# Designing a nanobody against a PilZ domain

The target is a PilZ domain-containing protein from Geobacteraceae.

Target sequence: MYKEKRNFARLALHAKANIHVDDEMVEAEVENLSMKGVFVTSARKMEIEDKVSVTIYHTLTPQILCDLKAKVVRVTDRGMGLQFEKTLLD

Starting nanobody, numbered sequentially rather than by an antibody scheme: QVKLEESGGGLVQAGGSLRLSCAASGRTSDIFAVGWFRQTPGKERELVAAIFWILPITHYADSVKGRFTISRDNAKSTVYLQMNSLKPEDTAVYYCAALLLRGNKKYWGPGTQVTVSS

Structure prediction before any mutation:
Amino acid sequence: MYKEKRNFARLALHAKANIHVDDEMVEAEVENLSMKGVFVTSARKMEIEDKVSVTIYHTLTPQILCDLKAKVVRVTDRGMGLQFEKTLLD
Amino acid sequence: QVKLEESGGGLVQAGGSLRLSCAASGRTSDIFAVGWFRQTPGKERELVAAIFWILPITHYADSVKGRFTISRDNAKSTVYLQMNSLKPEDTAVYYCAALLLRGNKKYWGPGTQVTVSS
């Protein structure tokens, strides 16, 4: 559970995420992005503690915004929360 | 490769201000985020403030909120740390670091000393 409420406002980034673990890939919509992690909305979800690779990109000007290792820390009906393994914050 | 150079450190009295600069050169398009860290002898480096390279999203350590402001000049590939209301406990070597898009690696500048006298 992340604690920076002001920075969790929905961002109008036109951003999507590709999330990879082993042979599995999920394309998801970015709902929140912070220095600590990202929450994505997706019907298909991974399991808590799954280690994944996350690429976040701007959809209108295909520009990579983030390409990091992360861990699934939250799963809900709407999607999942990913915590970046190494960021500037750690 | 990305190269970082800090400037703007020095000696200042408590209550004063300094502005640090971090100039990035090389493959700056590979940068995801830039942060300022500080370190006192015998302690680990701690994050002071960070900003995404492209997005206007920032983060501050609780100890500096309201006193320090991080900003970016895209045309100069430079990140700034405006430090106001300085306290003796802000005395440290300040480092800028860049986190690259790939590999989750940090690249560090050589550091600049900030000394706040009481």

Every structure here, and every rise, fall or tie in binding, is a computed estimate, not a measurement.

## CDR3 and its neighbouring loops

Problem, round 1: Which direction does predicted binding move with the binder change N104A?

Solution: Nowhere; it stays about flat. Asparagine grazes target K86, while alanine rests against it, and binder R102 gains a salt bridge to target D67. These contacts bring no clear benefit, so the starting design remains the incumbent, the best so far.

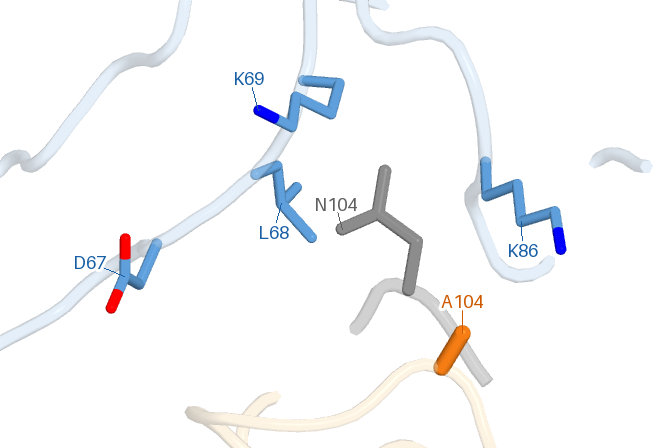
N104A near target D67, L68, K69 and K86, with the old side chain gray, the new one orange and target residues blue. Only one of the repeated predictions is pictured each time, with dashes for its possible hydrogen bonds; only those that persist from model to model count as bonds in the text.

Problem, round 2: Is the G35V, R102G variant predicted to be a stronger or weaker binder than the incumbent?

Solution: Weaker, and no reliable binding arrangement emerges. Originally, G35 lies at the edge of target L88, and R102 brushes target D67. Valine may crowd its site, or losing arginine may remove a useful attraction. Both changes are dropped.

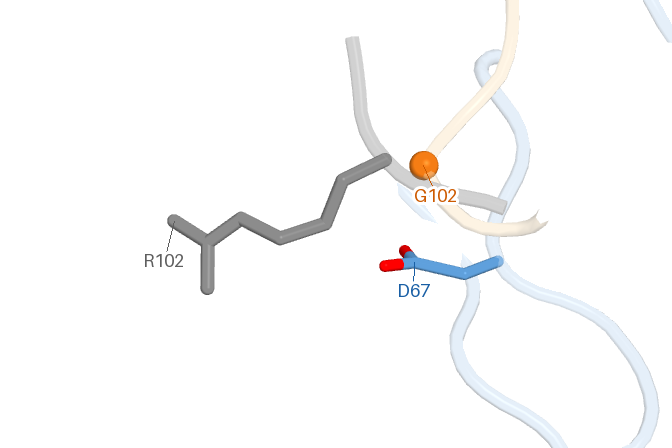
R102G beside target D67.

Problem, round 3: Would F52M with L101K alter predicted binding?

Solution: Yes, it becomes far stronger, and this variant is the new incumbent. M52 keeps phenylalanine's contacts with target L33 and M35 but loses S34. Where L101 only skimmed the target's I64–L68 strand, K101 lies against L65 and forms a backbone-to-backbone hydrogen bond with D67. Better strand pairing may help, although the changes share the credit.

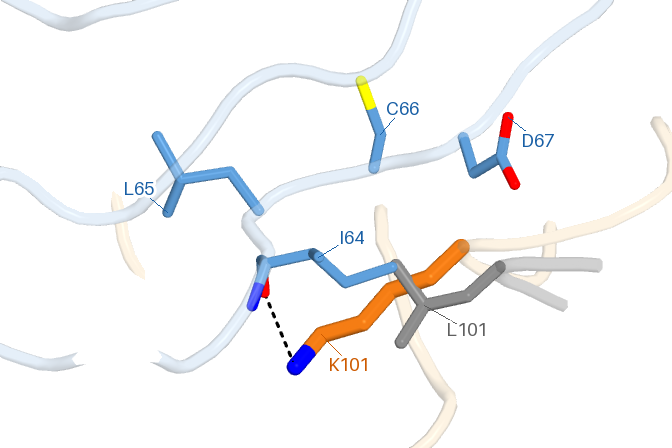
L101K along target I64, L65, C66 and D67.

Problem, round 4: I'm curious: do P56G and N104R leave the target more firmly bound in the prediction?

Solution: No, less firmly, so neither stays. G56 gives up proline's contact with target L11. In the incumbent, N104 hydrogen-bonds to the backbone of target K69 and E85; arginine loses these bonds and brings its positive charge near K69. Repulsion or a looser CDR2 could be responsible.

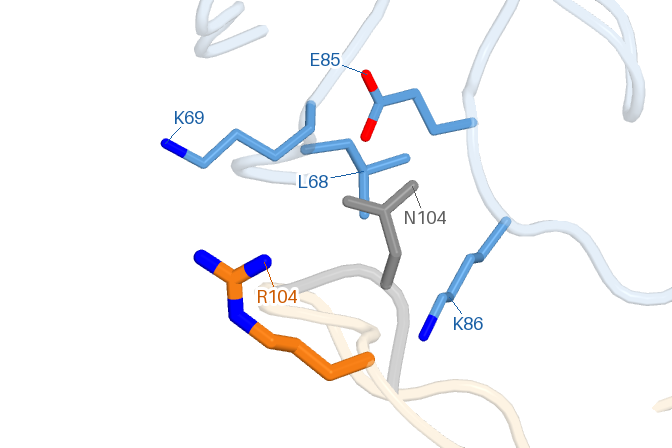
N104R near target L68, K69, E85 and K86.

Problem, round 5: Which way does predicted binding move with N104G?

Solution: Upward, and the incumbent takes the change. Glycine also loses asparagine's hydrogen bonds and scarcely reaches target L68 and K86. Elsewhere, binder A33, M52 and L55 gain contacts with target M35, S34 and L13, respectively. Glycine's backbone freedom may let the loops settle better.

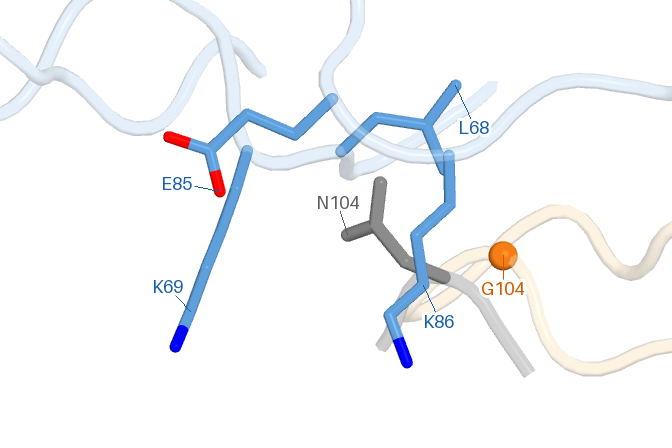
N104G near target L68, K69, E85 and K86.

## Around target M35 and L88

Problem, round 6: Do A33V, M52L, I54F and L100I together make a stronger or weaker predicted binder?

Solution: Stronger, and all enter the incumbent. Binder position 33 switches from target M35 to L88, while L52 holds target L33 and M35 but releases S34. F54 lies on target Q63 and L65, whereas isoleucine merely grazed H58. Position 100 stays marginal. Binder F32 also trades target L65 for F84. The hydrophobic fit plausibly improves, but no single change can claim the gain.

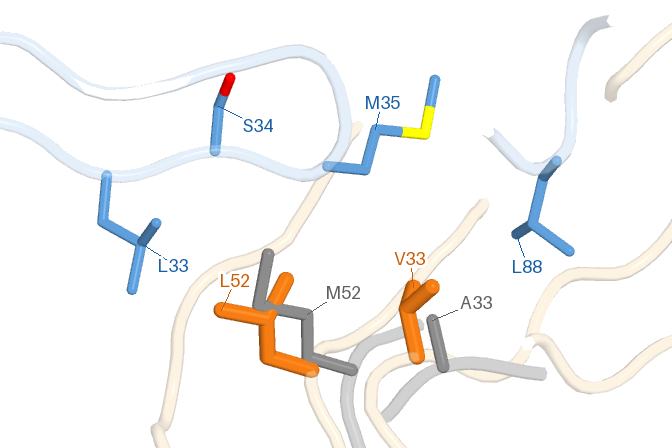
M52L and A33V with target L33, S34, M35 and L88.

Problem, round 7: Would L99N make any difference to predicted binding?

Solution: Yes, it becomes far weaker, and leucine stays. L99 in CDR3 lies across target K86, T87 and L88. Asparagine loses K86 but hydrogen-bonds to the L88 backbone. That bond apparently cannot repay the loss of nonpolar surface and the cost of stripping water from an amide.

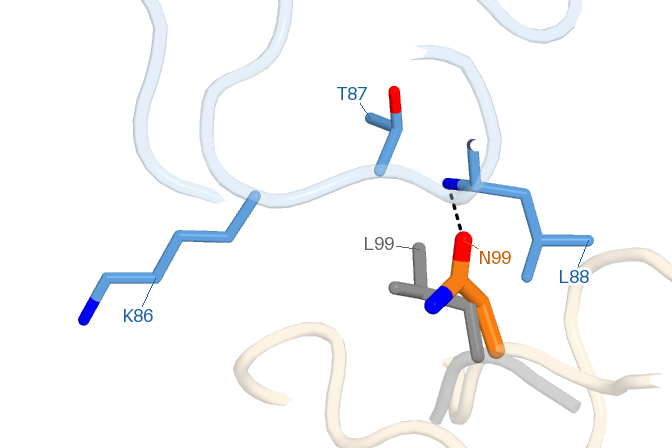
L99N beside target K86, T87 and L88.

Problem, round 8: What is your view: do G35N and I57P tighten the predicted hold on the target?

Solution: No, they loosen it greatly and are discarded. N35 adds a hydrogen bond to target L88's backbone, but binder F37 loses contact with that leucine. P57 retains little of isoleucine's contact with target L33. Crowding at 35 or proline's rigidity may disturb the fit.

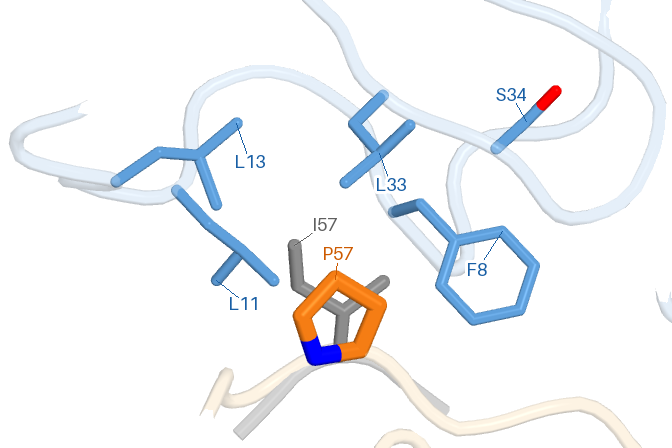
I57P with target F8, L11, L13, L33 and S34.

Problem, round 9: Where does predicted binding go with I57W and K101V?

Solution: Sharply downward, leaving the incumbent in place. Bulky W57 exchanges target L33 for S34 and M35. V101 preserves contact with target I64–C66 and the backbone pairing with D67, but loses lysine's hydrogen bond to the I64 backbone. Either lost contact could matter.

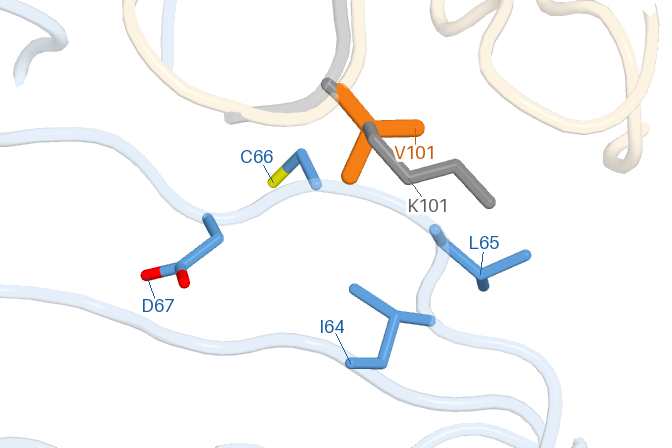
K101V along target I64, L65, C66 and D67.

Problem, round 10: Is a variant with A50H, L52Y, K101R and G103Y expected to bind more strongly or more weakly?

Solution: Far more weakly, so it is set aside. H50, replacing a barely engaged alanine, hydrogen-bonds to target Y2 and E4. Y52 also bonds to E4 but gives up target M35. R101 and Y103 keep their backbone bonds to target D67. Binder F32, meanwhile, loses target F84. The larger side chains may be displacing better hydrophobic contacts.

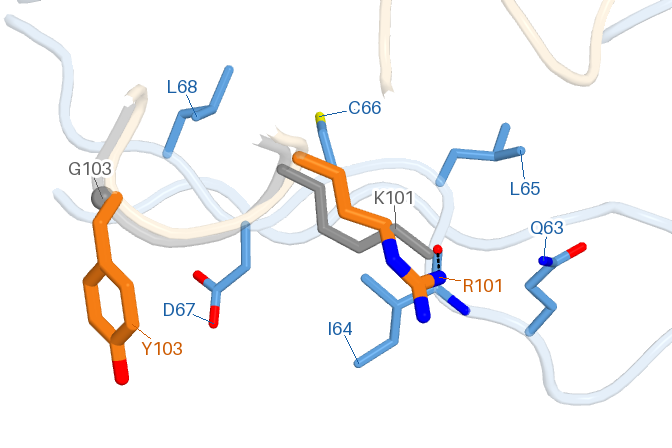
K101R and G103Y along target Q63 through L68.

## CDR2 and the target's Q63–L68 strand

Problem, round 11: Would L52G, F54M, I57R and G103Y shift predicted binding?

Solution: Yes, to far weaker, with no trustworthy placement on the target. In the incumbent, which stands, L52 and I57 cover target L33, F54 meets Q63 and L65, and G103 pairs with D67. Removing one hydrophobic side chain and charging its neighbour may undo the L33 patch.

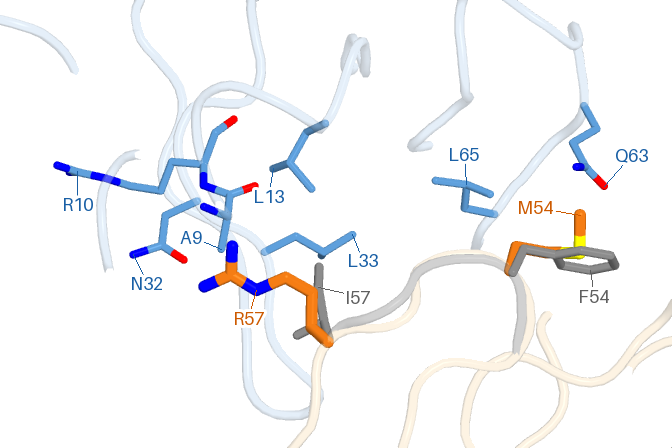
I57R and F54M, laid onto the earlier design's pose, near target L13, L33, Q63 and L65.

Problem, round 12: I wonder: does F54H leave the target more firmly bound in the model?

Solution: No, about as firmly, so F54 stays. Histidine preserves the contacts with target Q63 and L65 and adds a hydrogen bond to Q63. This partly polar site seems to accept either ring.

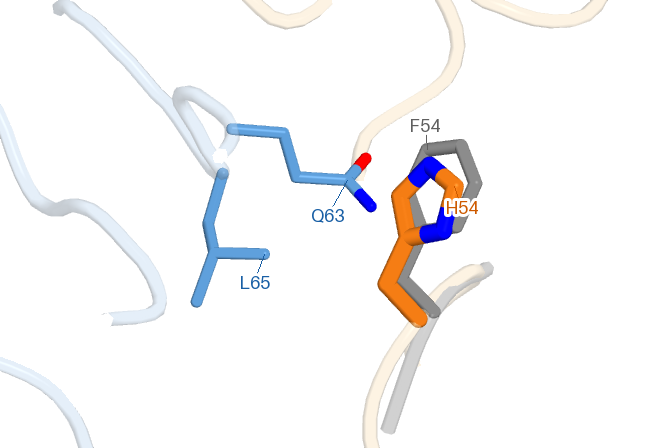
F54H against target Q63 and L65.

Problem, round 13: In which direction do V34F, L99Y, K101L and G104R take predicted binding?

Solution: Steeply downward, and none is kept. No dependable complex is modelled, so the cause is uncertain. The changes enlarge V34 and L99 near target L88, remove lysine's bond to target I64, and replace the favourable G104.

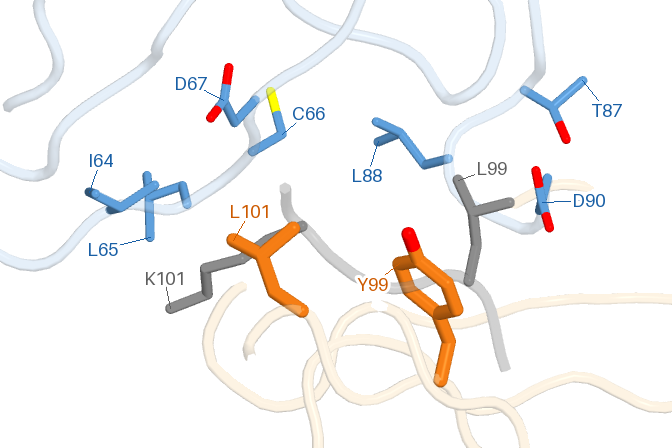
K101L and L99Y near target I64–D67, T87, L88 and D90.

Problem, round 14: Is L52K a stronger or weaker predicted binder than the incumbent?

Solution: Far weaker, without a credible docked position, and L52 stays. Leucine nestles against target L33 and M35. These nonpolar side chains offer nothing to offset a buried charge, which probably explains why this change alone is so costly.

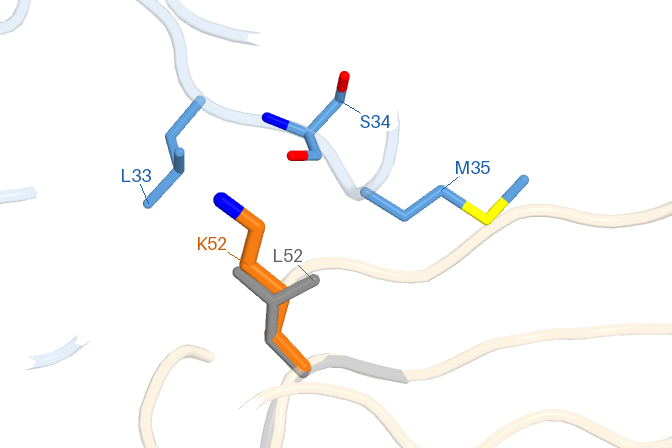
L52K, laid onto the earlier design's pose, beside target L33, S34 and M35.

Problem, round 15: Would F32L with A50D change how the target is predicted to bind?

Solution: Yes, it binds far more weakly, and the incumbent holds. F32 in CDR1 spans target C66, L68 and F84; leucine reaches only C66. D50, unlike alanine, hydrogen-bonds to target M35's backbone, but the binder shifts and its framework loses contacts with target L88 and L89. Lost aromatic bulk or the new charge may be responsible.

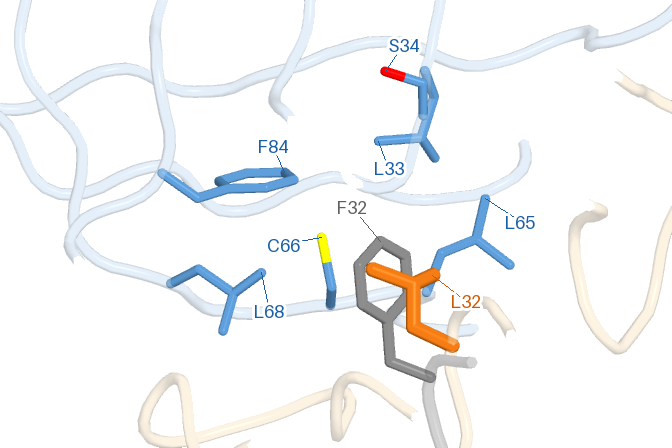
F32L among target L33, S34, L65, C66, L68 and F84.

## The target's C-terminal loop and nearby surface

Problem, round 16: I'd value your insight: does K106R firm up predicted binding?

Solution: No, it is about equally firm, so lysine stays. Both residues contact target L88 and hydrogen-bond to its backbone. Arginine adds a salt bridge to target D90, perhaps too exposed to water to contribute much.

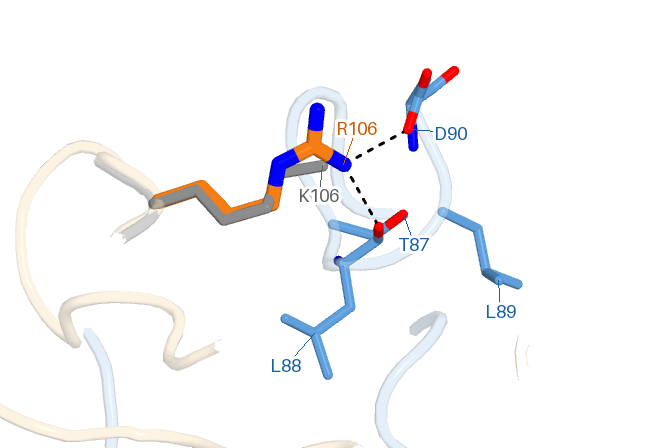
K106R beside target T87, L88, L89 and D90.

Problem, round 17: Which way do G35R, L55G, I57L and A97G move predicted binding?

Solution: Downward, and they are dropped. R35 reaches the backbone of target L88 and D90, while L57 leaves target L33 for A9–L11, S34 and M35. G55 loses target L65, and G97 loses alanine's faint touch on target L88. The binder shifts, separating its F32 from target F84 and its F37 from target L88, which may outweigh the new contacts.

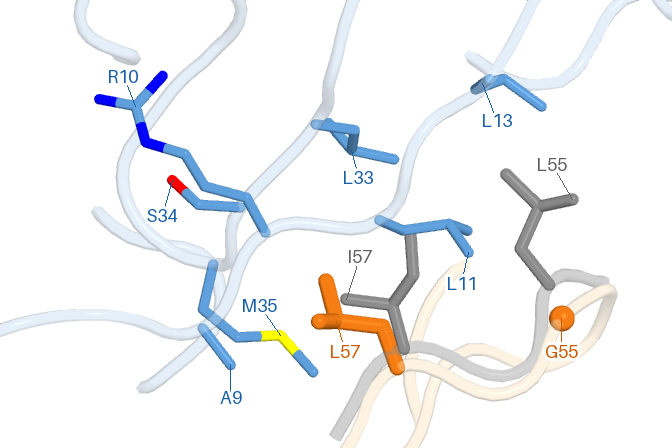
I57L and L55G near target A9, R10, L11, L13, L33, S34 and M35.

Problem, round 18: Do F32Q, V34S, K101L and G104L yield a stronger or weaker predicted binder?

Solution: Far weaker, with no convincing bound structure, so the incumbent stays. Polar residues replace F32 at target C66, L68 and F84, and V34 near L88. Leucines remove lysine's bond to target I64 and glycine's flexibility. Their individual effects cannot be separated.

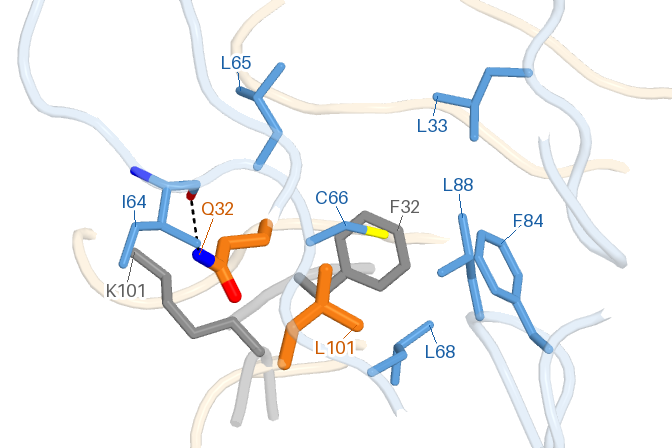
K101L and F32Q near target L33, I64, L65, C66, L68, F84 and L88.

## What the target wants

The best design comes from round 6 and carries A33V, F52L, I54F, L100I, L101K and N104G. Its interface is confidently modelled, and its predicted binding is far stronger than the starting design's.

Final sequence: QVKLEESGGGLVQAGGSLRLSCAASGRTSDIFVVGWFRQTPGKERELVAAILWFLPITHYADSVKGRFTISRDNAKSTVYLQMNSLKPEDTAVYYCAALIKRGGKKYWGPGTQVTVSS

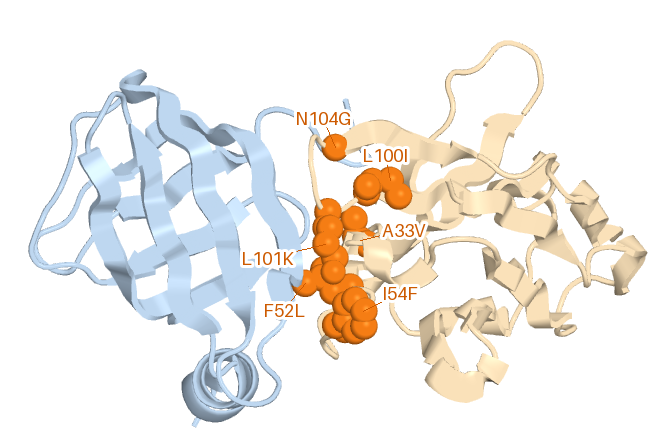
The final complex, with the target pale blue, the binder pale orange and side chains that differ from the start as orange spheres.

The predictions favor hydrophobic coverage. Binder L52 and I57 cover target L33, while L47, L52 and H59 meet target M35. Binder V33, F37 and L99 surround target L88, and aromatic F32 spans target C66, L68 and F84. Binder position 54 accepts phenylalanine or histidine against target Q63 and L65.

In CDR3, they favor backbone pairing of K101 and G103 with target D67, supported by R102's salt bridge and K101's bond to target I64. Glycine suits binder position 104, and either lysine or arginine suits 106.

The clearest things to avoid are a positive charge at binder position 52 and a small polar residue at 99. Enlarging G35 or A50, or replacing F32, I57 or K101, also accompanies weaker predicted binding, though only in combined changes. Extra hydrogen bonds and salt bridges bring no predicted gain on their own here, and are a poor trade for hydrophobic contact.